# Fitting an antibody to an acidic helical face of threonine dehydratase

The site on this Bacillaceae threonine dehydratase mixes carboxylates with amides, exposed backbone and a few hydrophobic side chains. An antibody Fv covering it must make up for the water those polar groups lose. All structures and binding effects here come from computation, not experiment.

Target: MEYLLKSKSSAIPCLIEADPGSNLYMIRSADTSGQGFNTKEELIQWVEENWNPEDFEDPEELKQAIRRISAD

Starting Fv: VH: QVQLVESGGGLVKPGGSLRLSCVSSGFTVSDYGTSWVRQAPGGGLEWVANIQAGTGAIYYVDSVKGRFTSSRDNTKNSLFLQLNSLRAEDTGIYYCTRRAPSNANWGQGTLVTVSS VL: DVVLTQSPLSLPVILGQPASISCRSSQSVVYTEDSTRLNWFQQRPGQSPRRLIYKVSNRASGVPERFSGSGSGTDFTLEISRVEAEDVGIYYCMQTVQRPYTFGQGTKVEIK

This is the structural model for those sequences.
Amino acid sequence: MEYLLKSKSSAIPCLIEADPGSNLYMIRSADTSGQGFNTKEELIQWVEENWNPEDFEDPEELKQAIRRISAD
Amino acid sequence: QVQLVESGGGLVKPGGSLRLSCVSSGFTVSDYGTSWVRQAPGGGLEWVANIQAGTGAIYYVDSVKGRFTSSRDNTKNSLFLQLNSLRAEDTGIYYCTRRAPSNANWGQGTLVTVSS
Amino acid sequence: DVVLTQSPLSLPVILGQPASISCRSSQSVVYTEDSTRLNWFQQRPGQSPRRLIYKVSNRASGVPERFSGSGSGTDFTLEISRVEAEDVGIYYCMQTVQRPYTFGQGTKVEIK
């Protein structure tokens, strides 16, 4: 699953990719850099720690992405 | 091993300026949100500024807006805080921090004293 | 702004006995229903703060099992099940749900 999240401060969206079938957990930042994680729990913890919903144009999209990844 | 080392603190008169540095190692500074937090002589902690992970957007507490400028140099794996128009209430220990879910995310701090 | 109020501000403790610190938030610190952004930090004498607890009840890596966090709504508690000499210091709660991020006033823990 891929989640494109538009921040208030950048024209380039942030990306969350979470695919349990291939054990692929990563983010791509607005500067196009990427960071991988070994587990969905590590990905979720990083996102919750580093991305505030108030910083995104649609805060509920970020929250829903976290809920969907967590439920997987 | 993650390390953050602050420097550049000192004694200055009100209205003076200082430039704080934070040299980081053991992680890529752009992979995490980073913050400056200060500690007043009475022990109180105050978040001062952060650089948002992913976007690089920079946020400040209202009391320092227009006086302090936070920045990051990825080629030096370093953070900076320019302190201008310093006031006595800015006195404290300044820490740089990394926003990660571990307990090893704070430097040792650098002391800023603003006094006549 | 979210105001965090700690109680007590000074806590004399007896080695080997339990200790408890309260933190109250002036408003919700919930990120999602599964994530409340309430943290606890410890600052030993002469050291920088370190995180003990994140998301109300999760111990950070390397934190001893004698530390636990609990709470819901706006009321949160840090517990030390058996106080050790190394637990002396100042404890802070912190919220990161909205800017400005804020700390409680601190609770100074001392051995009686």

H: and L: mark heavy- and light-chain residues, numbered sequentially along each chain; unprefixed residues are the target's. Each mutant is made from, and compared with, the reference, the best design so far.

## Around Glu48 and Glu49

Changing H:Ala100 to Gly and L:Arg37 to Tyr gives a predicted loss in affinity. In the reference, the CDR-L1 arginine hydrogen-bonds to the backbone of Glu48 and Glu49, while the CDR-H3 alanine grazes Glu49. The mutant cannot be placed reliably, so its contacts offer no explanation.

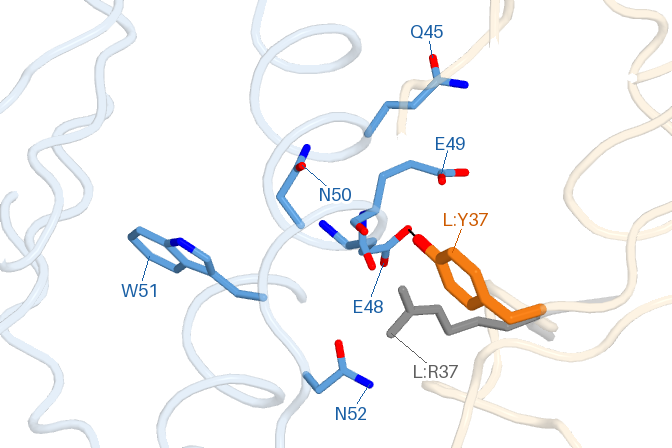
L:Arg37 to Tyr near Glu48 and Glu49, with the old side chain gray, the new one orange and target residues blue. Each close-up shows one of several predicted models, with close polar atoms joined by dashes; a bond that most other predictions lack is treated as absent in the text.

Consider H:Arg99 to Lys with L:Ser35 to Asp, which is predicted to bind far worse. The arginine hydrogen-bonds to the Glu49 backbone, and the serine to Glu48. No dependable pose emerges, but lysine has less reach, and aspartate could repel Glu48.

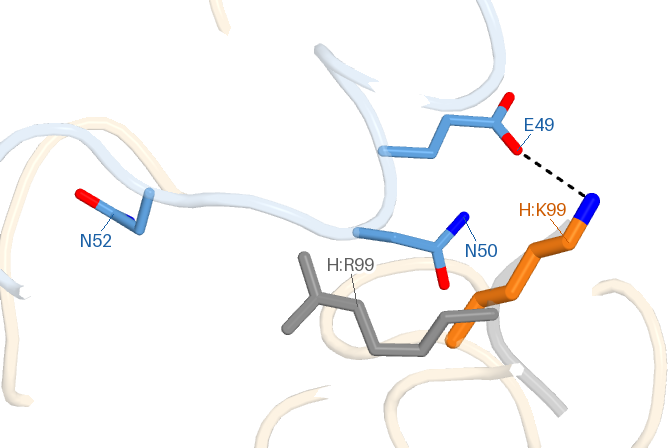
H:Arg99 to Lys beside Glu49, Asn50 and Asn52.

## Trp46 and Asn50

H:Tyr32 to Leu with H:Tyr59 to Met sharply weakens predicted affinity. The first ring rests on Trp46; the second, in CDR-H2, only brushes Asp55. The mutant's placement is uncertain, and neither edit can be singled out.

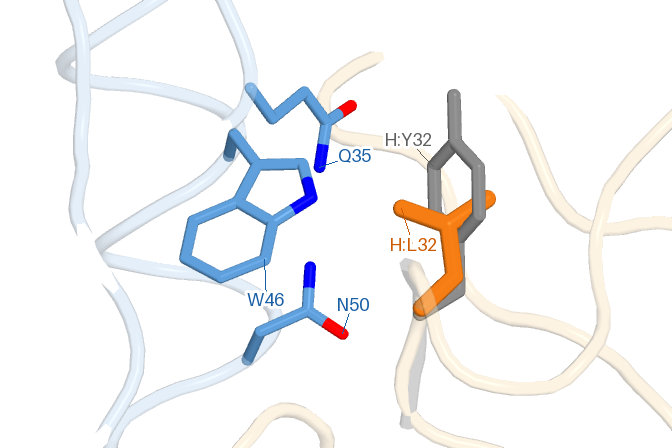
H:Tyr32 to Leu near Gln35, Trp46 and Asn50, overlaid on the reference pose.

With H:Gly33 to Asn and L:Val97 to Leu, modelled engagement strengthens. The CDR-H1 asparagine keeps glycine's backbone hydrogen bond to Asn50, lies against that residue and bonds to its backbone too. H:Gln52 also switches from Asp55 to that backbone, while the CDR-L3 leucine only skims Asn52 and Glu54. The amide is the more visible contributor, though it is not tested alone. Both edits enter the reference.

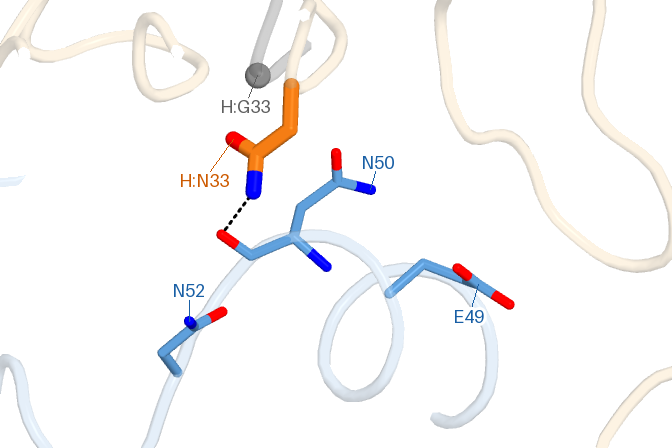
H:Gly33 to Asn beside Glu49, Asn50 and Asn52.

## CDR-L1 and the two CDR3 loops

H:Arg99 to Leu with L:Glu33 to Trp is expected to impair binding severely. Leucine cannot donate arginine's hydrogen bond to the Glu49 backbone, and tryptophan cannot replace glutamate's salt bridge to Arg67. Either loss might explain why no reliable pose is found.

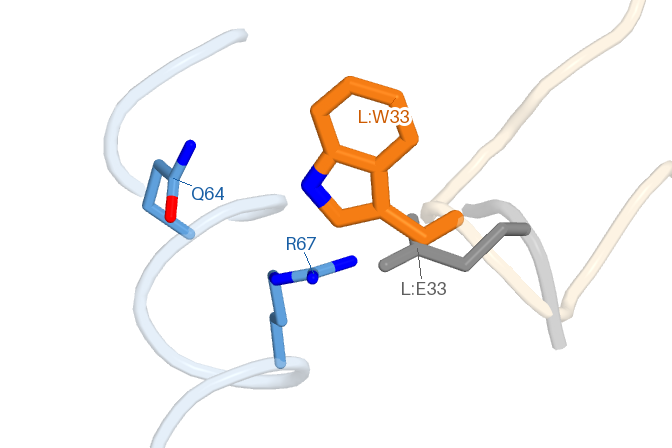
L:Glu33 to Trp near Gln64 and Arg67.

Changing L:Tyr31 to Glu and L:Ser35 to His leaves predicted affinity about the same. The tyrosine touches Glu48, Pro53 and Lys63 and bonds to the Trp51 backbone; glutamate keeps only Pro53. Histidine leans on Glu48 instead of hydrogen-bonding to it. New backbone bonds, L:Arg37 to Trp51 and H:Gly54 to Ala30, may compensate. The reference stands.

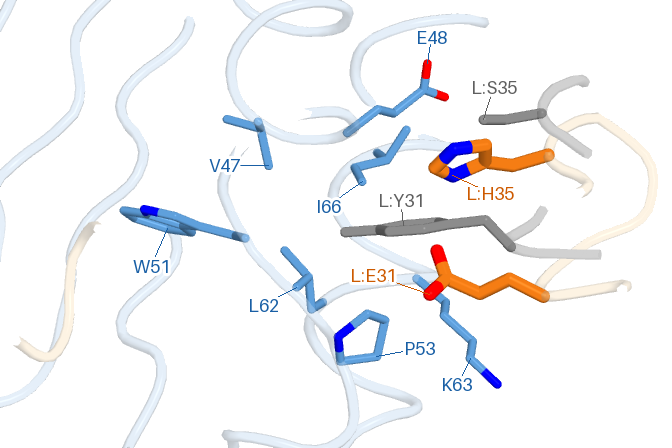
L:Tyr31 to Glu and L:Ser35 to His among Glu48, Trp51, Pro53 and Lys63.

Take H:Tyr59 to Asn with H:Ala100 to Val, which is expected to worsen binding. Asparagine gives up a marginal contact with Asp55, and valine grazes Glu49 much as alanine does. L:Ser35 also loses its bond to Glu48, but these small changes leave the cause unclear.

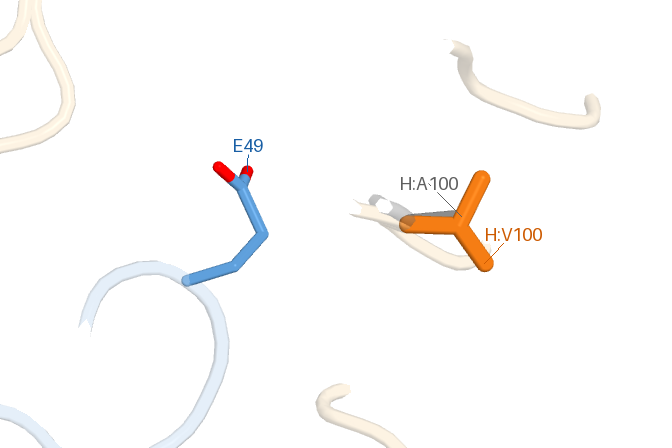
H:Ala100 to Val beside Glu49.

L:Thr32 to Asp with L:Arg37 to Asn greatly weakens predicted affinity, and the pose becomes uncertain. In the reference, the threonine sits against Lys63, and the arginine bonds to the Glu48 backbone and pairs with Glu49. Asparagine may be too short to reach either, and aspartate adds negative charge near Glu48.

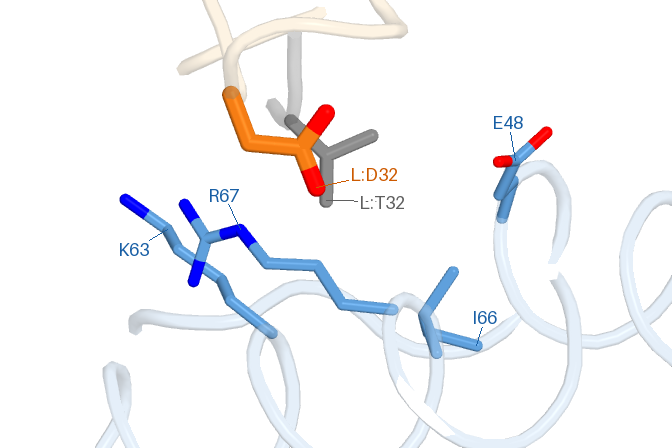
L:Thr32 to Asp near Glu48, Lys63, Ile66 and Arg67, overlaid on the reference pose.

With L:Ser35 to Gly and L:Arg99 to Phe, computed engagement fades. Glycine loses touch with Glu48. The CDR-L3 arginine forms salt bridges with Glu54 and Asp55, whereas phenylalanine merely brushes Asn52 and Asp55. Heavy-chain contacts shift too, but removing those carboxylates' positive partner is a plausible cost.

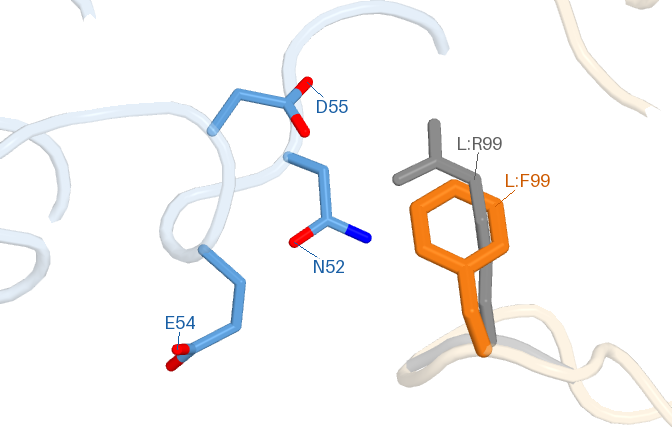
L:Arg99 to Phe near Asn52, Glu54 and Asp55.

## From Glu48 to Asn50

H:Asn33 to Gln with L:Ser35 to Ala is predicted to improve binding. The longer amide still lies against Asn50, but its side-chain hydrogen bond moves to the Glu49 backbone. Alanine replaces serine's bond to Glu48 with a simple methyl contact, suggesting that the hydroxyl is dispensable. This mutant becomes the reference.

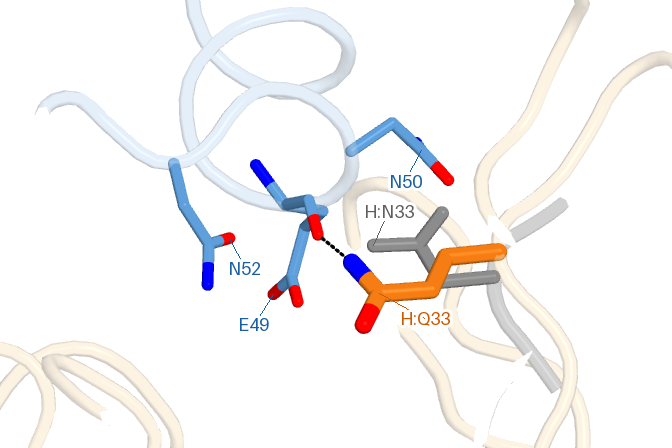
H:Asn33 to Gln beside Glu49, Asn50 and Asn52.

Returning H:Gln33 to Asn while changing L:Arg37 to Met gives a large predicted gain in affinity. Asparagine recovers its bond to the Asn50 backbone. Methionine abandons the salt bridge to Glu49 and settles against Glu48, while H:Arg99 now pairs with Glu49. Methionine's flexible, nonpolar chain may fit where tyrosine and asparagine do not, and cost less to bury than arginine. Both edits are kept.

Because the reference two steps back also has H:Asn33, the net gain since then belongs to L:Ala35 and L:Met37 together.

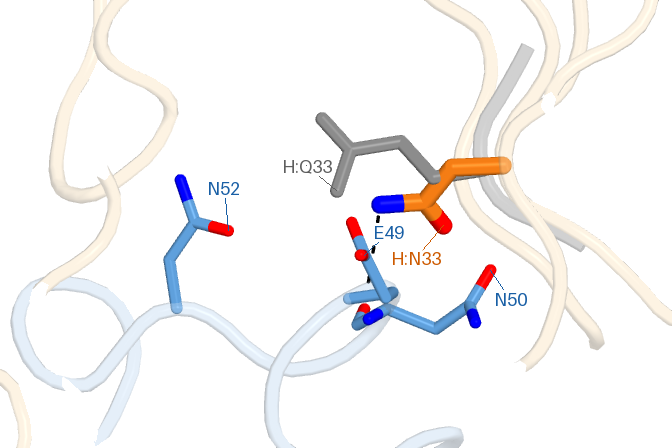
H:Gln33 to Asn beside Glu49, Asn50 and Asn52.

## The flanks at Arg67, Gln45 and Gln35

Consider L:Glu33 to Ala with L:Tyr54 to Trp, which is predicted to worsen binding. Alanine forfeits the Arg67 salt bridge, while the framework tryptophan rests on Gln45 just as tyrosine does. The lost charge pair is the likelier cause, and L:Thr32 moving against Arg67 apparently does not make up for it.

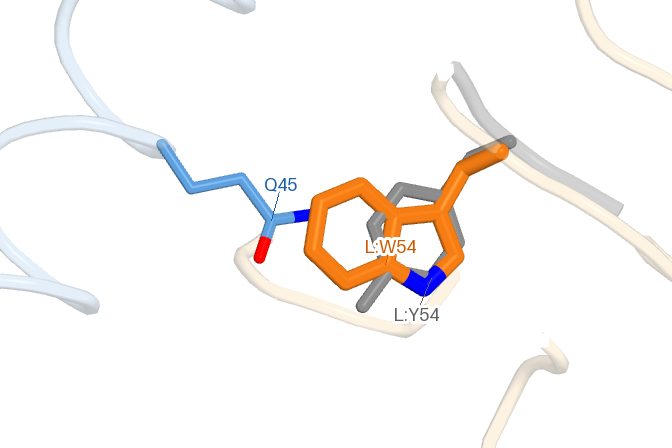
L:Tyr54 to Trp beside Gln45.

H:Asp31 to Lys with H:Tyr32 to Val leaves predicted affinity essentially as it is. Position 31 bonds to Gln35 and Trp46 through its backbone, which presumably lets it tolerate charge reversal. Valine makes only glancing contact with Trp46 and Asn50, so the tyrosine ring seems dispensable in this combination. Neither edit is kept.

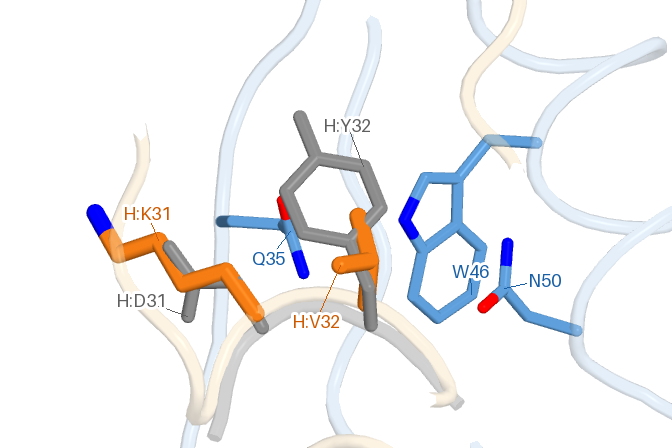
H:Asp31 to Lys and H:Tyr32 to Val near Gln35, Trp46 and Asn50.

## The heavy chain over Asn50 and Trp46

With H:Asn33 to His and H:Ala104 to Asp, modelled engagement falls steeply. Histidine keeps the bond from its own backbone to Asn50 but loses asparagine's side-chain contacts. Position 104 makes no lasting target contact either way, though its new charge could act indirectly.

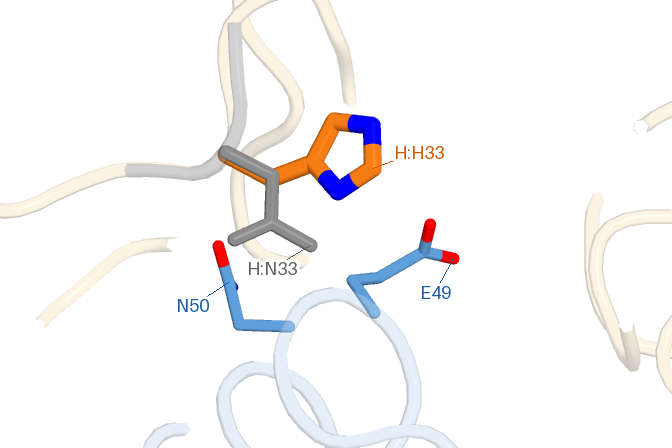
H:Asn33 to His beside Glu49 and Asn50.

H:Asn33 to Tyr with H:Pro101 to Trp is expected to impair binding badly. Tyrosine likewise keeps only the backbone bond to Asn50. Tryptophan covers Gln45 and Trp46 as proline does, but H:Asp31 loses Gln35 and H:Tyr32 leaves Trp46, suggesting that the added bulk displaces CDR-H1.

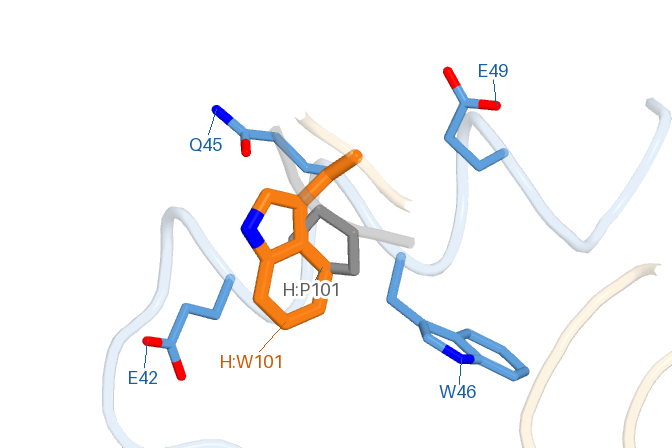
H:Pro101 to Trp near Glu42, Gln45, Trp46 and Glu49.

Changing H:Asn33 to Val and H:Ala53 to Arg gives a large predicted loss in affinity. Valine touches Asn50 but has no side-chain hydrogen bond to offer. The CDR-H2 arginine keeps alanine's contact with Trp46 and bonds to Gln35 and the Gly34 backbone, while H:Asp31 loses its hold on Gln35 and Trp46. The new contacts seem to come at the expense of existing ones.

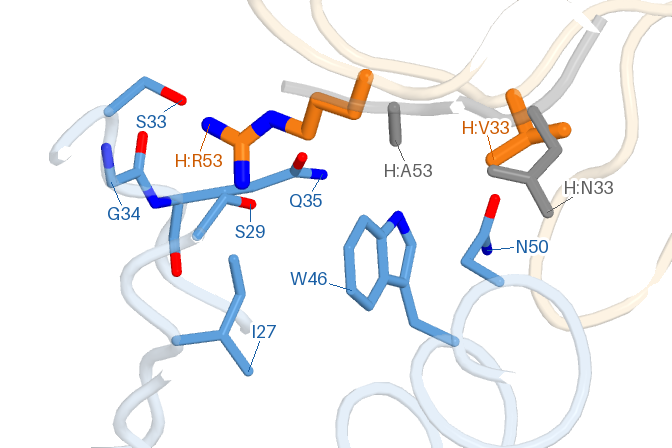
H:Ala53 to Arg and H:Asn33 to Val near Gly34, Gln35, Trp46 and Asn50.

## What the site wants

The best design carries H:Gly33 to Asn, L:Ser35 to Ala, L:Arg37 to Met and L:Val97 to Leu. It is predicted to bind far better than the start, with a confidently modelled interface.

Final Fv: VH: QVQLVESGGGLVKPGGSLRLSCVSSGFTVSDYNTSWVRQAPGGGLEWVANIQAGTGAIYYVDSVKGRFTSSRDNTKNSLFLQLNSLRAEDTGIYYCTRRAPSNANWGQGTLVTVSS VL: DVVLTQSPLSLPVILGQPASISCRSSQSVVYTEDATMLNWFQQRPGQSPRRLIYKVSNRASGVPERFSGSGSGTDFTLEISRVEAEDVGIYYCMQTLQRPYTFGQGTKVEIK

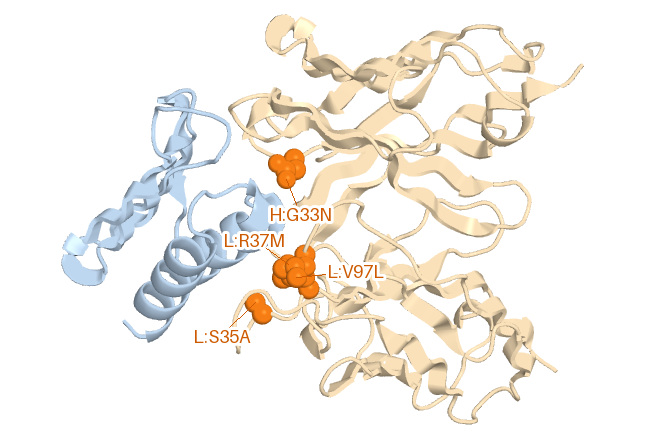
The final complex, with the target pale blue, the binder pale orange and side chains that differ from the start as orange spheres.

The predictions favor an amide at H:33 to meet the backbone at Asn50 or Glu49, and nonpolar contact with Glu48 from L:Ala35 and L:Met37. They favor keeping the charge pairs of H:Arg99 with Glu49, L:Arg99 with Asp55 and L:Glu33 with Arg67. L:Arg51 and L:Lys55 also pair with Glu49 and Glu48, though neither is varied. Compact H:Ala53 and H:Pro101 suit Trp46, and L:Leu97 rests on Pro53, while H:31 and L:31 appear more forgiving.

They argue against rings or valine at H:33, bulk at H:53 and H:101, aspartate at L:32 or L:35, and tyrosine or asparagine at L:37. Every mutant carries paired edits, so these preferences for individual positions remain inferences.